Engineer: The target is bacterial 6,7-dimethyl-8-ribityllumazine synthase: MREIKGRMDASGKRFVVIVSRWNELVTSALLSGALDELARHGEPEVEVIHVPGAWEIPAAASAAIEKKPPSAILALGCILQGETPHAGNLAAEVGSALMRMQVEKHLPIAWGILTPDSVEQALDRAGLKHGNKGREAALAAIEMADLLGRL

The starting design is a 71-residue minibinder: QSSEADVRAVIDLFVEVAYHGRERERRFAMLRTARSYRRRFAGDERLAALATIMINELLELEAEQRAREAQ

Folding the sequences together gives this model.
């Protein structure tokens, strides 16, 4: 039996972090956690791409892959339920597009997009009571980048 | 560990900055409070990081305002 596992080693790898501006204070907290976690695992090369909202994340991801594929992408955003009448549809459509890109391009795209009911609820997942979703996305991206390099 | 009251204070300021940071007349008071919290809660990396994020956002908003006024 042979087991293949990714290691938490980002050294020598390149990451693209796509972060939306909508709810910028929250997404800045997600970004801060993600960047800190990436630095702790080998100080990899990181490019940060700022987009207006979660809707624009798939376009930026597609363009980044076409220009120069990274080892992984992090998608960071915040979609407050009360700010758009189509919040649930937006999250589902963004998720579908990013999942398709992962499969088609054999490239990890880590999900760090919050869909909270309030800013306070978002903060619980952006560095307060329940960790930081941006940090969690970075950990997943590091592991998957390393794993796919071994396959 | 920070007390529940300390955590609540940072949450309340974060919510205030998120909704009211673009209101210039309130911005300097929010900034002063955020700087005070960064000093008071320096021993809690979570709270200090959130205070720094709020300070940076409020400073960026003020810089944007001043740039628009200089045009």
């Amino acid at each position: 039996m042979r087991e293949i596992k990714g290691r938490m080693d980002a050294s020598g790898k390149r990451f693209v972090v796509i972060v939306s501006r909508w709810n910028e204070l929250v997404t800045s907290a997600l970004l801060s956690g993600a960047l800190d976690e990436l630095a702790r695992h080998g100080e990899p090369e990181v490019e940060v791409i700022h987009v207006p909202g979660a809707w624009e994340i798939p376009a930026a991801a597609s363009a980044a892959i076409e220009k120069k594929p990274p080892s992984a992408i992090l998608a960071l955003g915040c979609i407050l339920q009360g700010e758009t009448p189509h919040a649930g549809n937006l999250a589902a459509e963004v998720g579908s597009a990013l999942m398709r890109m992962q499969v088609e391009k054999h490239l990890p795209i880590a999900w760090g997009i919050l869909t909270p009911d309030s800013v306070e609820q978002a903060l619980d997942r952006a560095g307060l009571k329940h960790g930081n979703k941006g940090r969690e996305a970075a950990l997943a991206a590091i592991e998957m980048a390393d794993l796919l390099g071994r396959l | 560990q920070s007390s529940e009251a300390d955590v609540r204070a940072v949450i309340d300021l974060f919510v205030e900055v998120a909704y009211h940071g673009r209101e210039r007349e309130r911005r300097f008071a929010m900034l002063r409070t955020a700087r005070s919290y960064r000093r008071r809660f320096a021993g809690d990396e979570r709270l200090a990081a959130l205070a720094t994020i709020m300070i940076n956002e409020l400073l960026e908003l003020e810089a944007e305002q001043r740039a628009r006024e200089a045009q």

How does it sit on the target?

Analyst: All structures and effects here come from computation, not from experiment. On binder helix 1, Val7, Ile11, Phe14, Val15, Val17, Ala18 and Tyr19 cover target Leu25, Val26, Val119, Glu120, Leu123 and Leu128. Helix 3 adds packing through Leu50, Ile53 and Met54, and brings Glu57 and Glu60 near target Glu24. Each trial is made from the best design so far, the template, and compared with it.

Engineer: Binder Ile11 rests against target Glu120, Leu123 and Leu128. Identify the impact of p.Ile11Arg on binding strength.

Analyst: Predicted binding strength increases greatly, and this becomes the template. Arg11 keeps both leucine contacts, but sits near the positive target Lys129, and binder Arg8 loses its salt bridge to target Glu120. These contacts do not explain the gain.

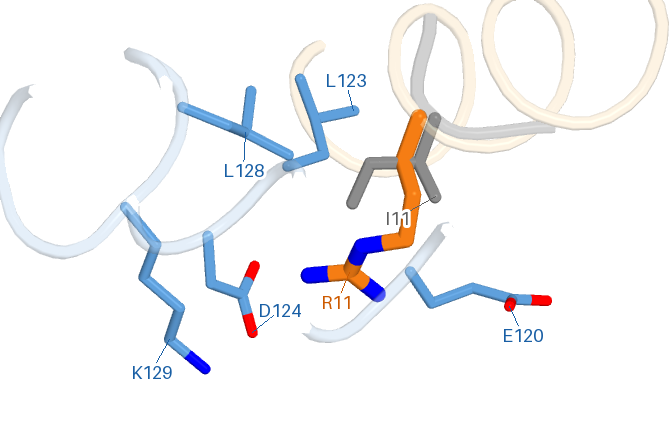
The p.Ile11Arg site, with the old side chain gray, the new one orange, and target residues including Glu120, Leu123 and Leu128 blue. Dashes in these pictures mark polar contacts in a single prediction; the text counts only contacts that most of the models share.

Engineer: Binder Val7 touches target Leu128. Could p.Val7Met weaken the interaction?

Analyst: Unlikely; it is predicted to stay similar, so the template stands. Methionine meets the same leucine, and its extra length apparently adds little.

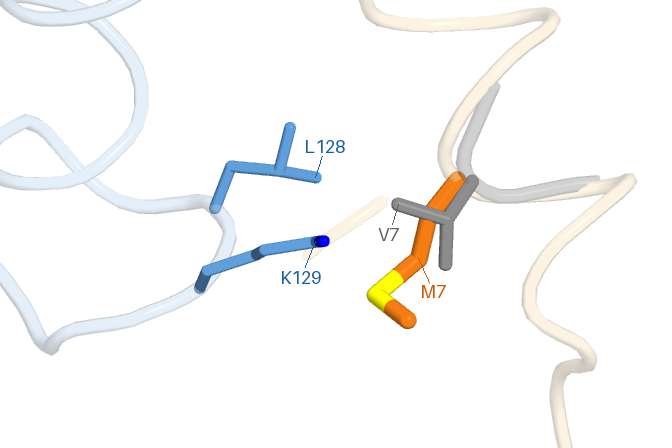
The p.Val7Met site beside target Leu128 and Lys129.

Engineer: Binder Phe14 nestles among target Leu25, Val26, Val119 and Leu123, while Glu45 on helix 3 forms a salt bridge with target Arg40. Is the p.Phe14Val/p.Glu45Leu variant going to bind worse?

Analyst: Yes, far worse in the prediction, and neither mutation is kept. No reliable bound arrangement emerges. Losing the ring from that hydrophobic patch is a plausible cause, but this trial cannot separate the two changes.

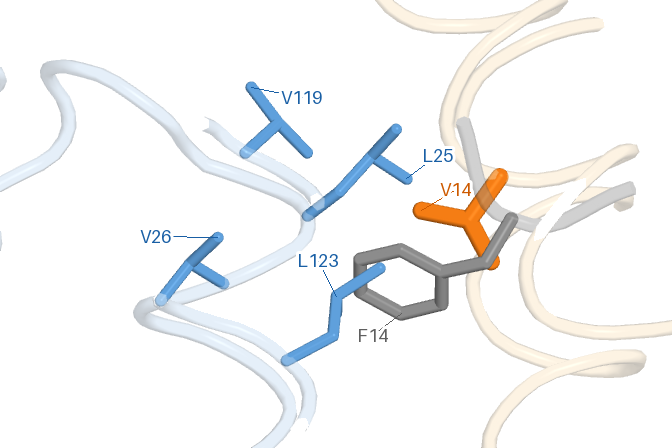
The p.Phe14Val site with target Leu25, Val26, Val119 and Leu123.

Engineer: Binder Ala18 contacts target Val119. What happens to affinity when p.Ala18Leu is introduced?

Analyst: Predicted affinity falls sharply, so the template is unchanged. Leucine reaches target Leu25 as well as Val119, but binder Phe14 loses contact with that valine. The branched side chain may crowd the neighbouring ring.

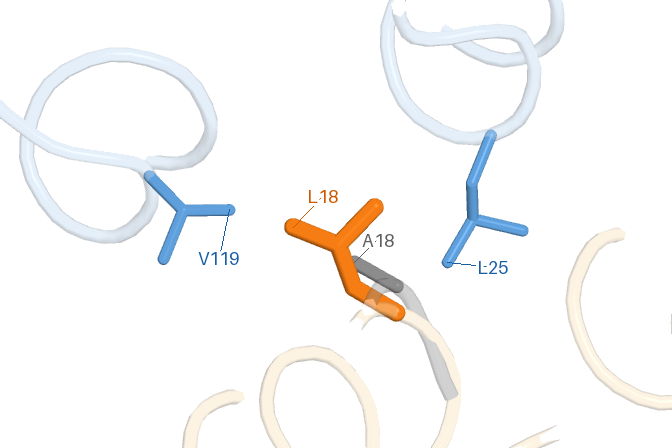
The p.Ala18Leu site with target Leu25 and Val119.

Engineer: If p.Phe14Val were made alone, removing the ring from target Leu25, Val26, Val119 and Leu123, would binding suffer?

Analyst: Yes, binding is expected to suffer badly, and Phe14 stays. Again the binder finds no convincing placement, so this mutation is damaging even with binder Glu45 intact. Valine is probably too short to span the patch.

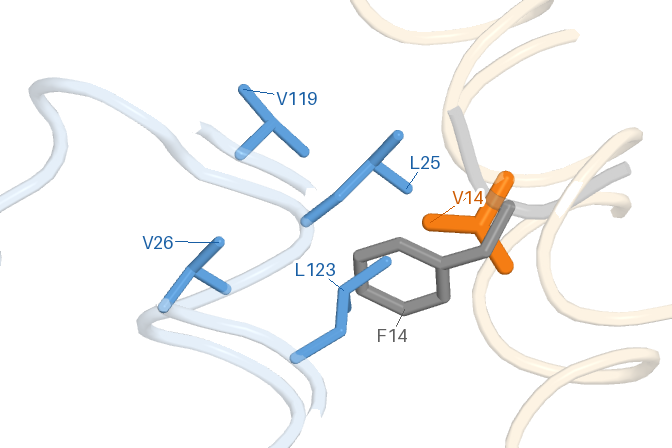
The p.Phe14Val site among target Leu25, Val26, Val119 and Leu123.

Engineer: Binder Glu45 pairs with target Arg40. Estimate whether p.Glu45Pro improves, impairs or maintains binding.

Analyst: It likely maintains predicted binding, and the template stands. Proline makes no lasting target contact, which suggests that the salt bridge contributes little.

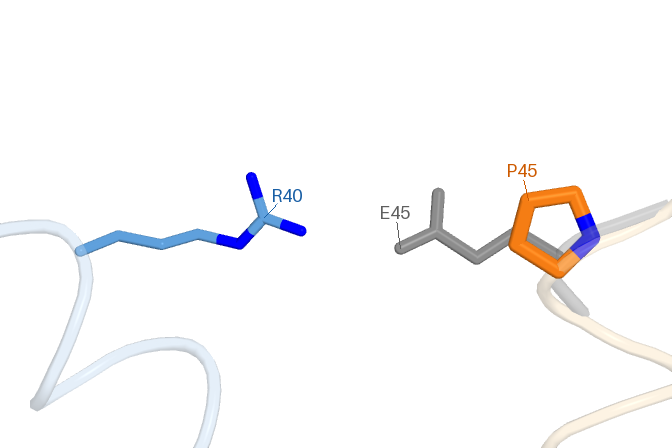
The p.Glu45Pro site with target Arg40.

Engineer: Return to binder Phe14, against target Leu25, Val26, Val119 and Leu123. What is the impact of p.Phe14Trp?

Analyst: Computed binding strength decreases greatly, so phenylalanine remains. Tryptophan keeps target Leu25 and Leu123 but trades both valines for Ala29, Ala126 and Leu128. Binder Val7 loses target Leu128, and binder Arg11 loses target Leu123. The larger ring seems to disturb the surrounding packing, and a new hydrogen bond from binder Tyr19 to target Glu120 does not compensate.

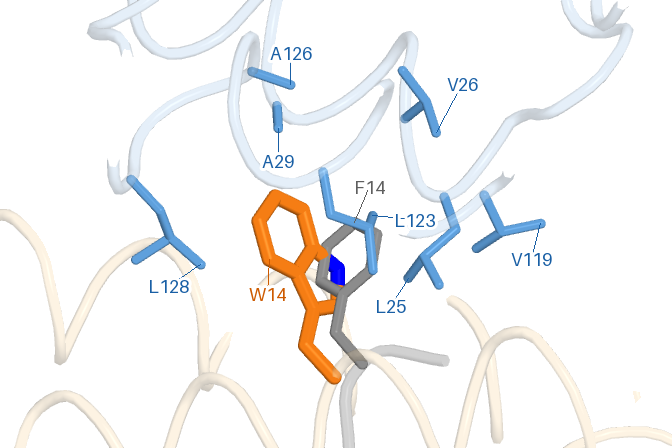
The p.Phe14Trp site with target residues including Leu25, Ala29, Leu123, Ala126 and Leu128.

Engineer: Binder Ala18 touches only target Val119. Could p.Ala18His weaken the interaction?

Analyst: Unlikely; it is predicted to strengthen it, and His18 joins the template. It contacts target Asn23 and Val119. Binder Arg22 also gains a salt bridge to target Glu24, while binder Glu60 is no longer close to that acid. Since leucine fares poorly here, histidine's flat shape or polarity probably matters more than added bulk.

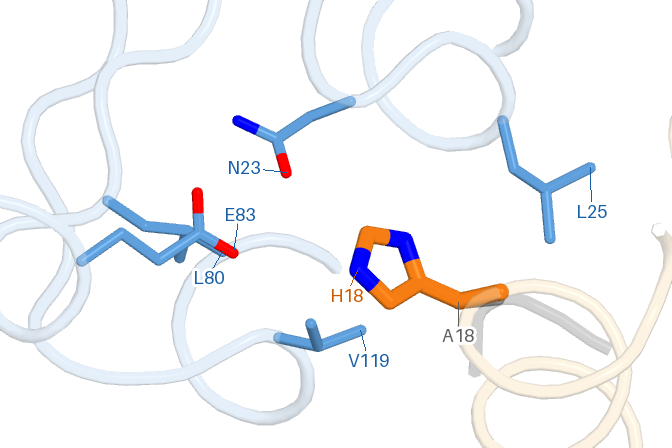
The p.Ala18His site with target residues including Asn23, Leu25 and Val119.

Engineer: Binder Phe14 covers the hydrophobic patch, and Arg22, in a binder loop, now pairs with target Glu24. Is p.Phe14Leu/p.Arg22Gln going to bind worse?

Analyst: Yes, much worse as modelled, and both are dropped. Leu14 reaches target Leu25 and Leu123 but neither valine, and Gln22 has no stable partner. Binder Arg11 and Leu50 lose target Leu123, and binder His18 loses target Asn23. This fits a need for phenylalanine, though the lost salt bridge may contribute.

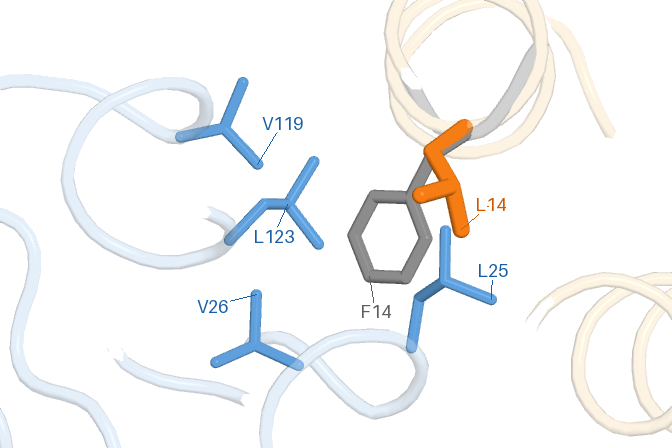
The p.Phe14Leu site with target Leu25, Val26, Val119 and Leu123.

Engineer: On helix 3, binder Glu57 lies against target Leu25 and the similarly charged Glu24. What happens to affinity with p.Glu57His?

Analyst: Predicted affinity rises, and His57 enters the template. It touches the same two residues, so it probably relieves repulsion while preserving packing. Binder Glu60, however, is again near target Glu24.

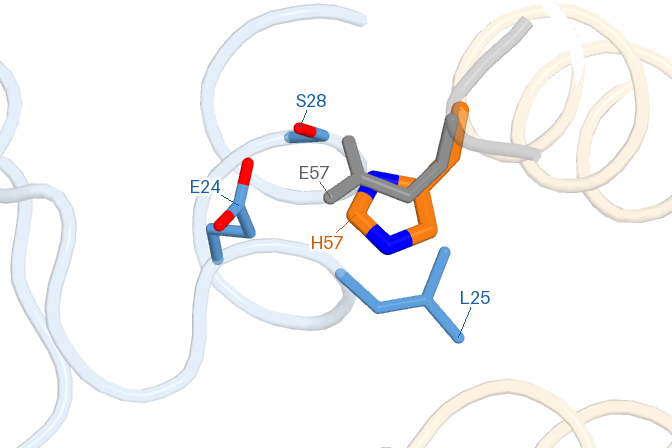
The p.Glu57His site with target Glu24, Leu25 and Ser28.

Engineer: Binder Val15 meets target Glu120, and binder Leu50 meets target Leu123 and Leu128. If p.Val15Asn/p.Leu50Tyr were made, would binding suffer?

Analyst: Yes, predicted binding suffers severely, and the template keeps neither. Asn15 only grazes target Val119 and Glu120. Tyr50 retains both leucines and adds target Ala29, Gly127 and a hydrogen bond to the Ala126 backbone, while binder Ile53 loses target Ser32. Either looser packing at Asn15 or crowding by Tyr50 could be responsible.

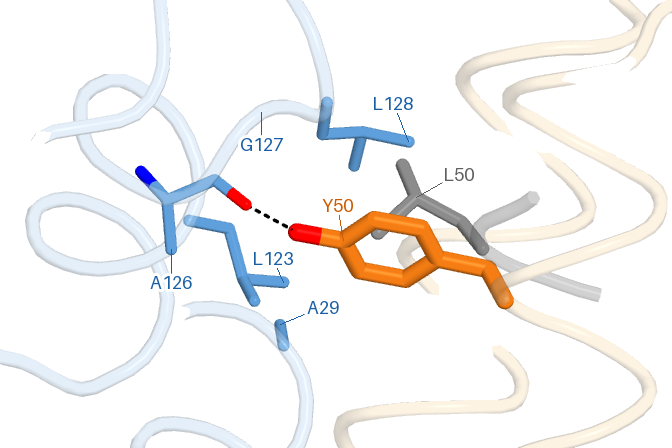
The p.Leu50Tyr site with target Ala29, Leu123, Ala126, Gly127 and Leu128.

Engineer: In this template, binder Arg11 touches target Glu120, Leu123 and Leu128, forms a salt bridge with Asp124 and lies near Lys129. Estimate whether p.Arg11Ser improves, impairs or maintains binding.

Analyst: It is expected to maintain it, so Arg11 stays. Serine merely brushes target Glu120, Leu123 and Leu128, making arginine's contacts look dispensable. The earlier gain may owe more to removing isoleucine, or to having a polar residue here, than to arginine itself.

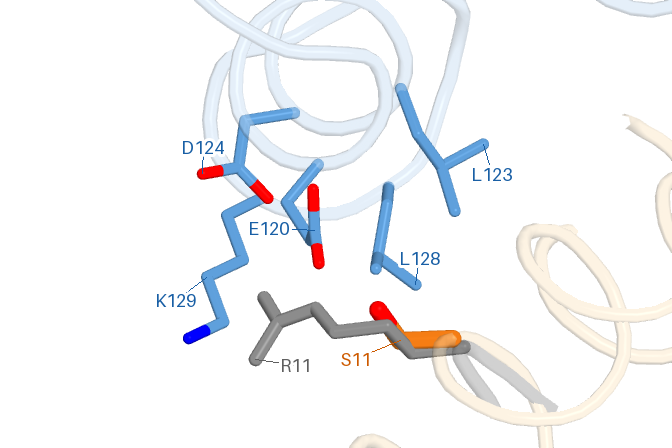
The p.Arg11Ser site with target Glu120, Leu123, Asp124, Leu128 and Lys129.

Engineer: Binder Met54, on helix 3, leans on target Leu25. Identify the impact of p.Met54Trp.

Analyst: Modelled binding strength decreases steeply, and Met54 is retained. Tryptophan touches target Leu25 and Leu123, but binder Arg11 and Leu50 both lose Leu123, and binder His18 loses target Asn23. Despite new contacts from helix 1 to target Leu128 and Lys129, the bulky ring probably disrupts the existing fit.

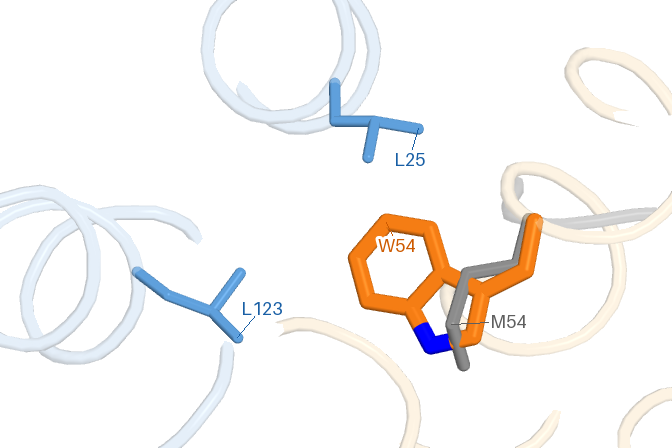
The p.Met54Trp site with target Leu25 and Leu123.

Engineer: Binder Leu50 sits against target Leu123 and Leu128. Could p.Leu50Phe weaken the interaction?

Analyst: Yes, it is predicted to weaken it greatly, so leucine stays. Phenylalanine keeps both contacts and adds target Gly127, while binder Arg11 loses target Leu123. An aromatic ring may be too large here, which would also fit the tyrosine variant.

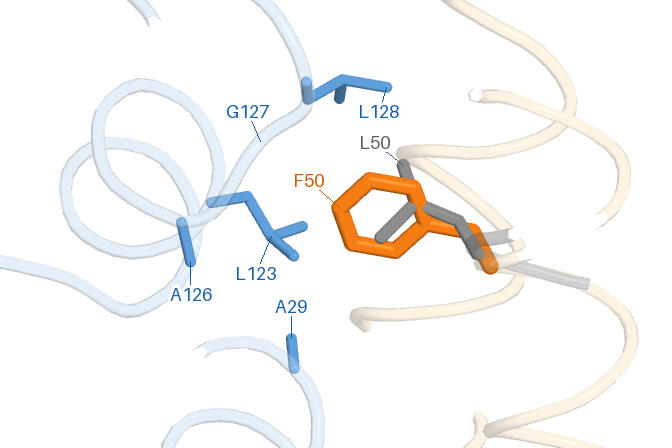
The p.Leu50Phe site with target residues including Leu123, Gly127 and Leu128.

Engineer: Binder Ile53 contacts target Ser28, Ala29 and Ser32, and binder Glu60 is near target Glu24. Is p.Ile53Val/p.Glu60Asn going to bind worse?

Analyst: No, better by prediction, and both pass into the template. Val53 keeps target Ser28 and Ala29, Asn60 has no persistent contact, and binder Arg46 gains packing against target Gly127. Reduced repulsion is a plausible reason, but the smaller valine could also help, and neither mutation is tested alone.

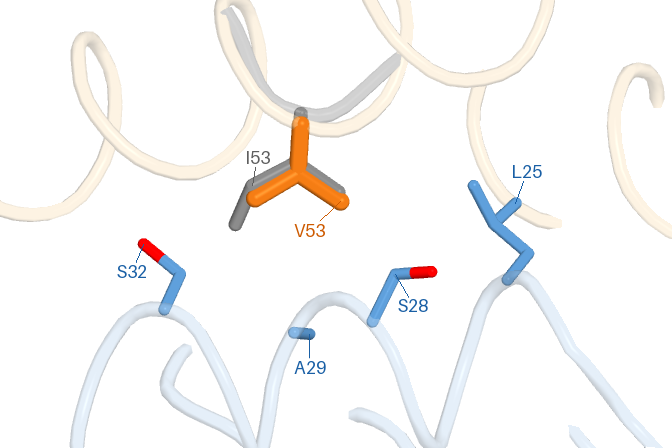
The p.Ile53Val site with target Leu25, Ser28, Ala29 and Ser32.

Engineer: Binder Leu50 still touches target Leu123 and Leu128. What happens to affinity with p.Leu50Ile?

Analyst: Computed affinity holds steady, and the template is unchanged. Isoleucine keeps both contacts, and binder Arg11 picks up target Glu120. The position seems to accept different branching when size and aliphatic character are preserved.

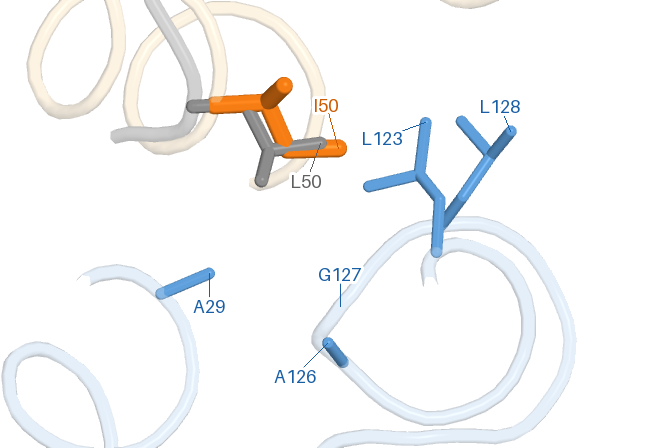
The p.Leu50Ile site with target residues including Leu123 and Leu128.

Engineer: Binder Val17 rests on target Leu25. If p.Val17Met were made, would binding suffer?

Analyst: No, it is expected to hold steady, and Val17 remains. Methionine touches the same leucine, so either hydrophobic side chain appears sufficient.

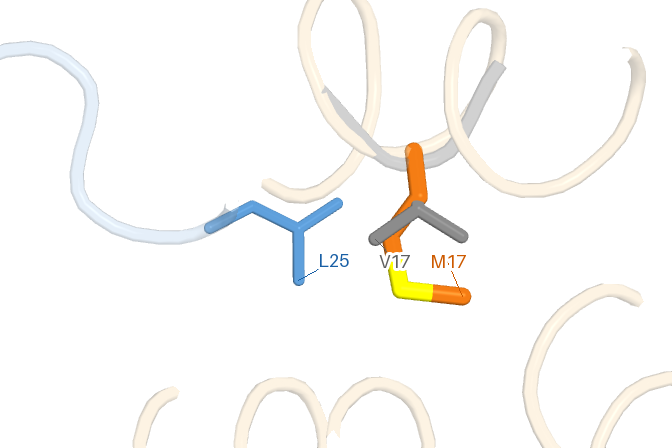
The p.Val17Met site with target Leu25.

Engineer: Binder Ala9, on helix 1, has no regular contact with the target. Estimate the effect of p.Ala9Leu on binding.

Analyst: It likely maintains predicted binding, and the template stands. Leucine also finds no steady partner, presumably because the position lies outside the interface.

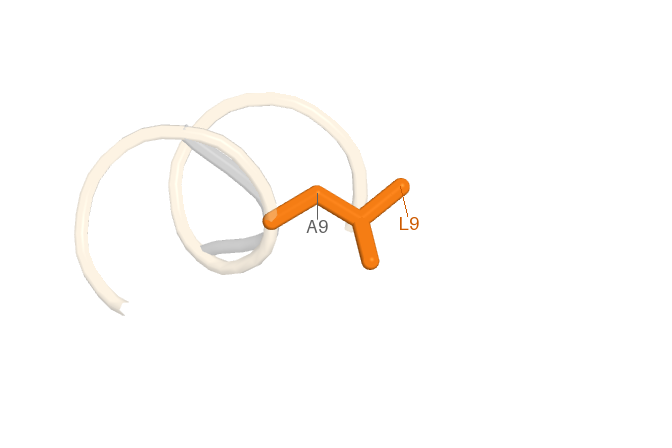
The p.Ala9Leu site, with no target residue close enough to be drawn.

Engineer: Which design is best overall?

Analyst: The template carrying p.Ile11Arg/p.Ala18His/p.Ile53Val/p.Glu57His/p.Glu60Asn. It is predicted to bind far better than the start, with a confidently modelled interface. Its sequence is: QSSEADVRAVRDLFVEVHYHGRERERRFAMLRTARSYRRRFAGDERLAALATVMINHLLNLEAEQRAREAQ

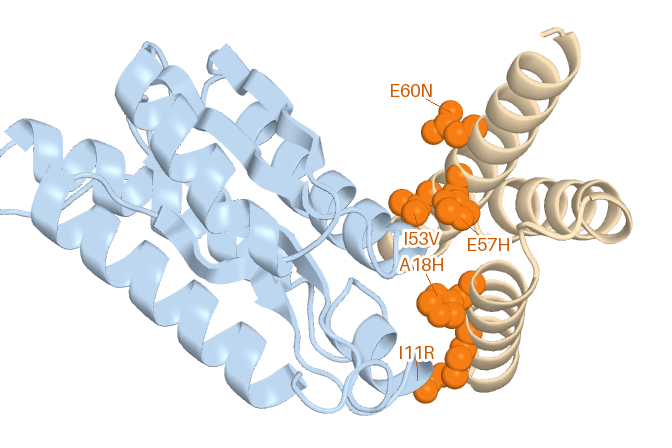
The whole final complex, with the target pale blue, the binder pale orange and side chains that differ from the start as orange spheres.

Engineer: What does this target want from a binder?

Analyst: The predictions favor a closely fitted hydrophobic centre. Binder Phe14 spans target Leu25, Val26, Val119 and Leu123. Beside it, leucine or isoleucine at binder position 50 meets target Leu123 and Leu128, and binder Met54 meets target Leu25. Binder positions 7 and 17 accept valine or methionine.

Around that centre, they favor polar binder residues: arginine or serine at 11, histidine at 18 against target Asn23 and Val119, and histidine at 57 beside target Glu24. Binder Val53 and Asn60 are favored as a pair.

They argue against acids facing target Glu24 and, in the binder, against shrinking or enlarging Phe14, isoleucine at 11, leucine at 18, aromatic rings at 50 and tryptophan at 54. A larger side chain can touch more of the target and still lower predicted binding, probably because it displaces its neighbours.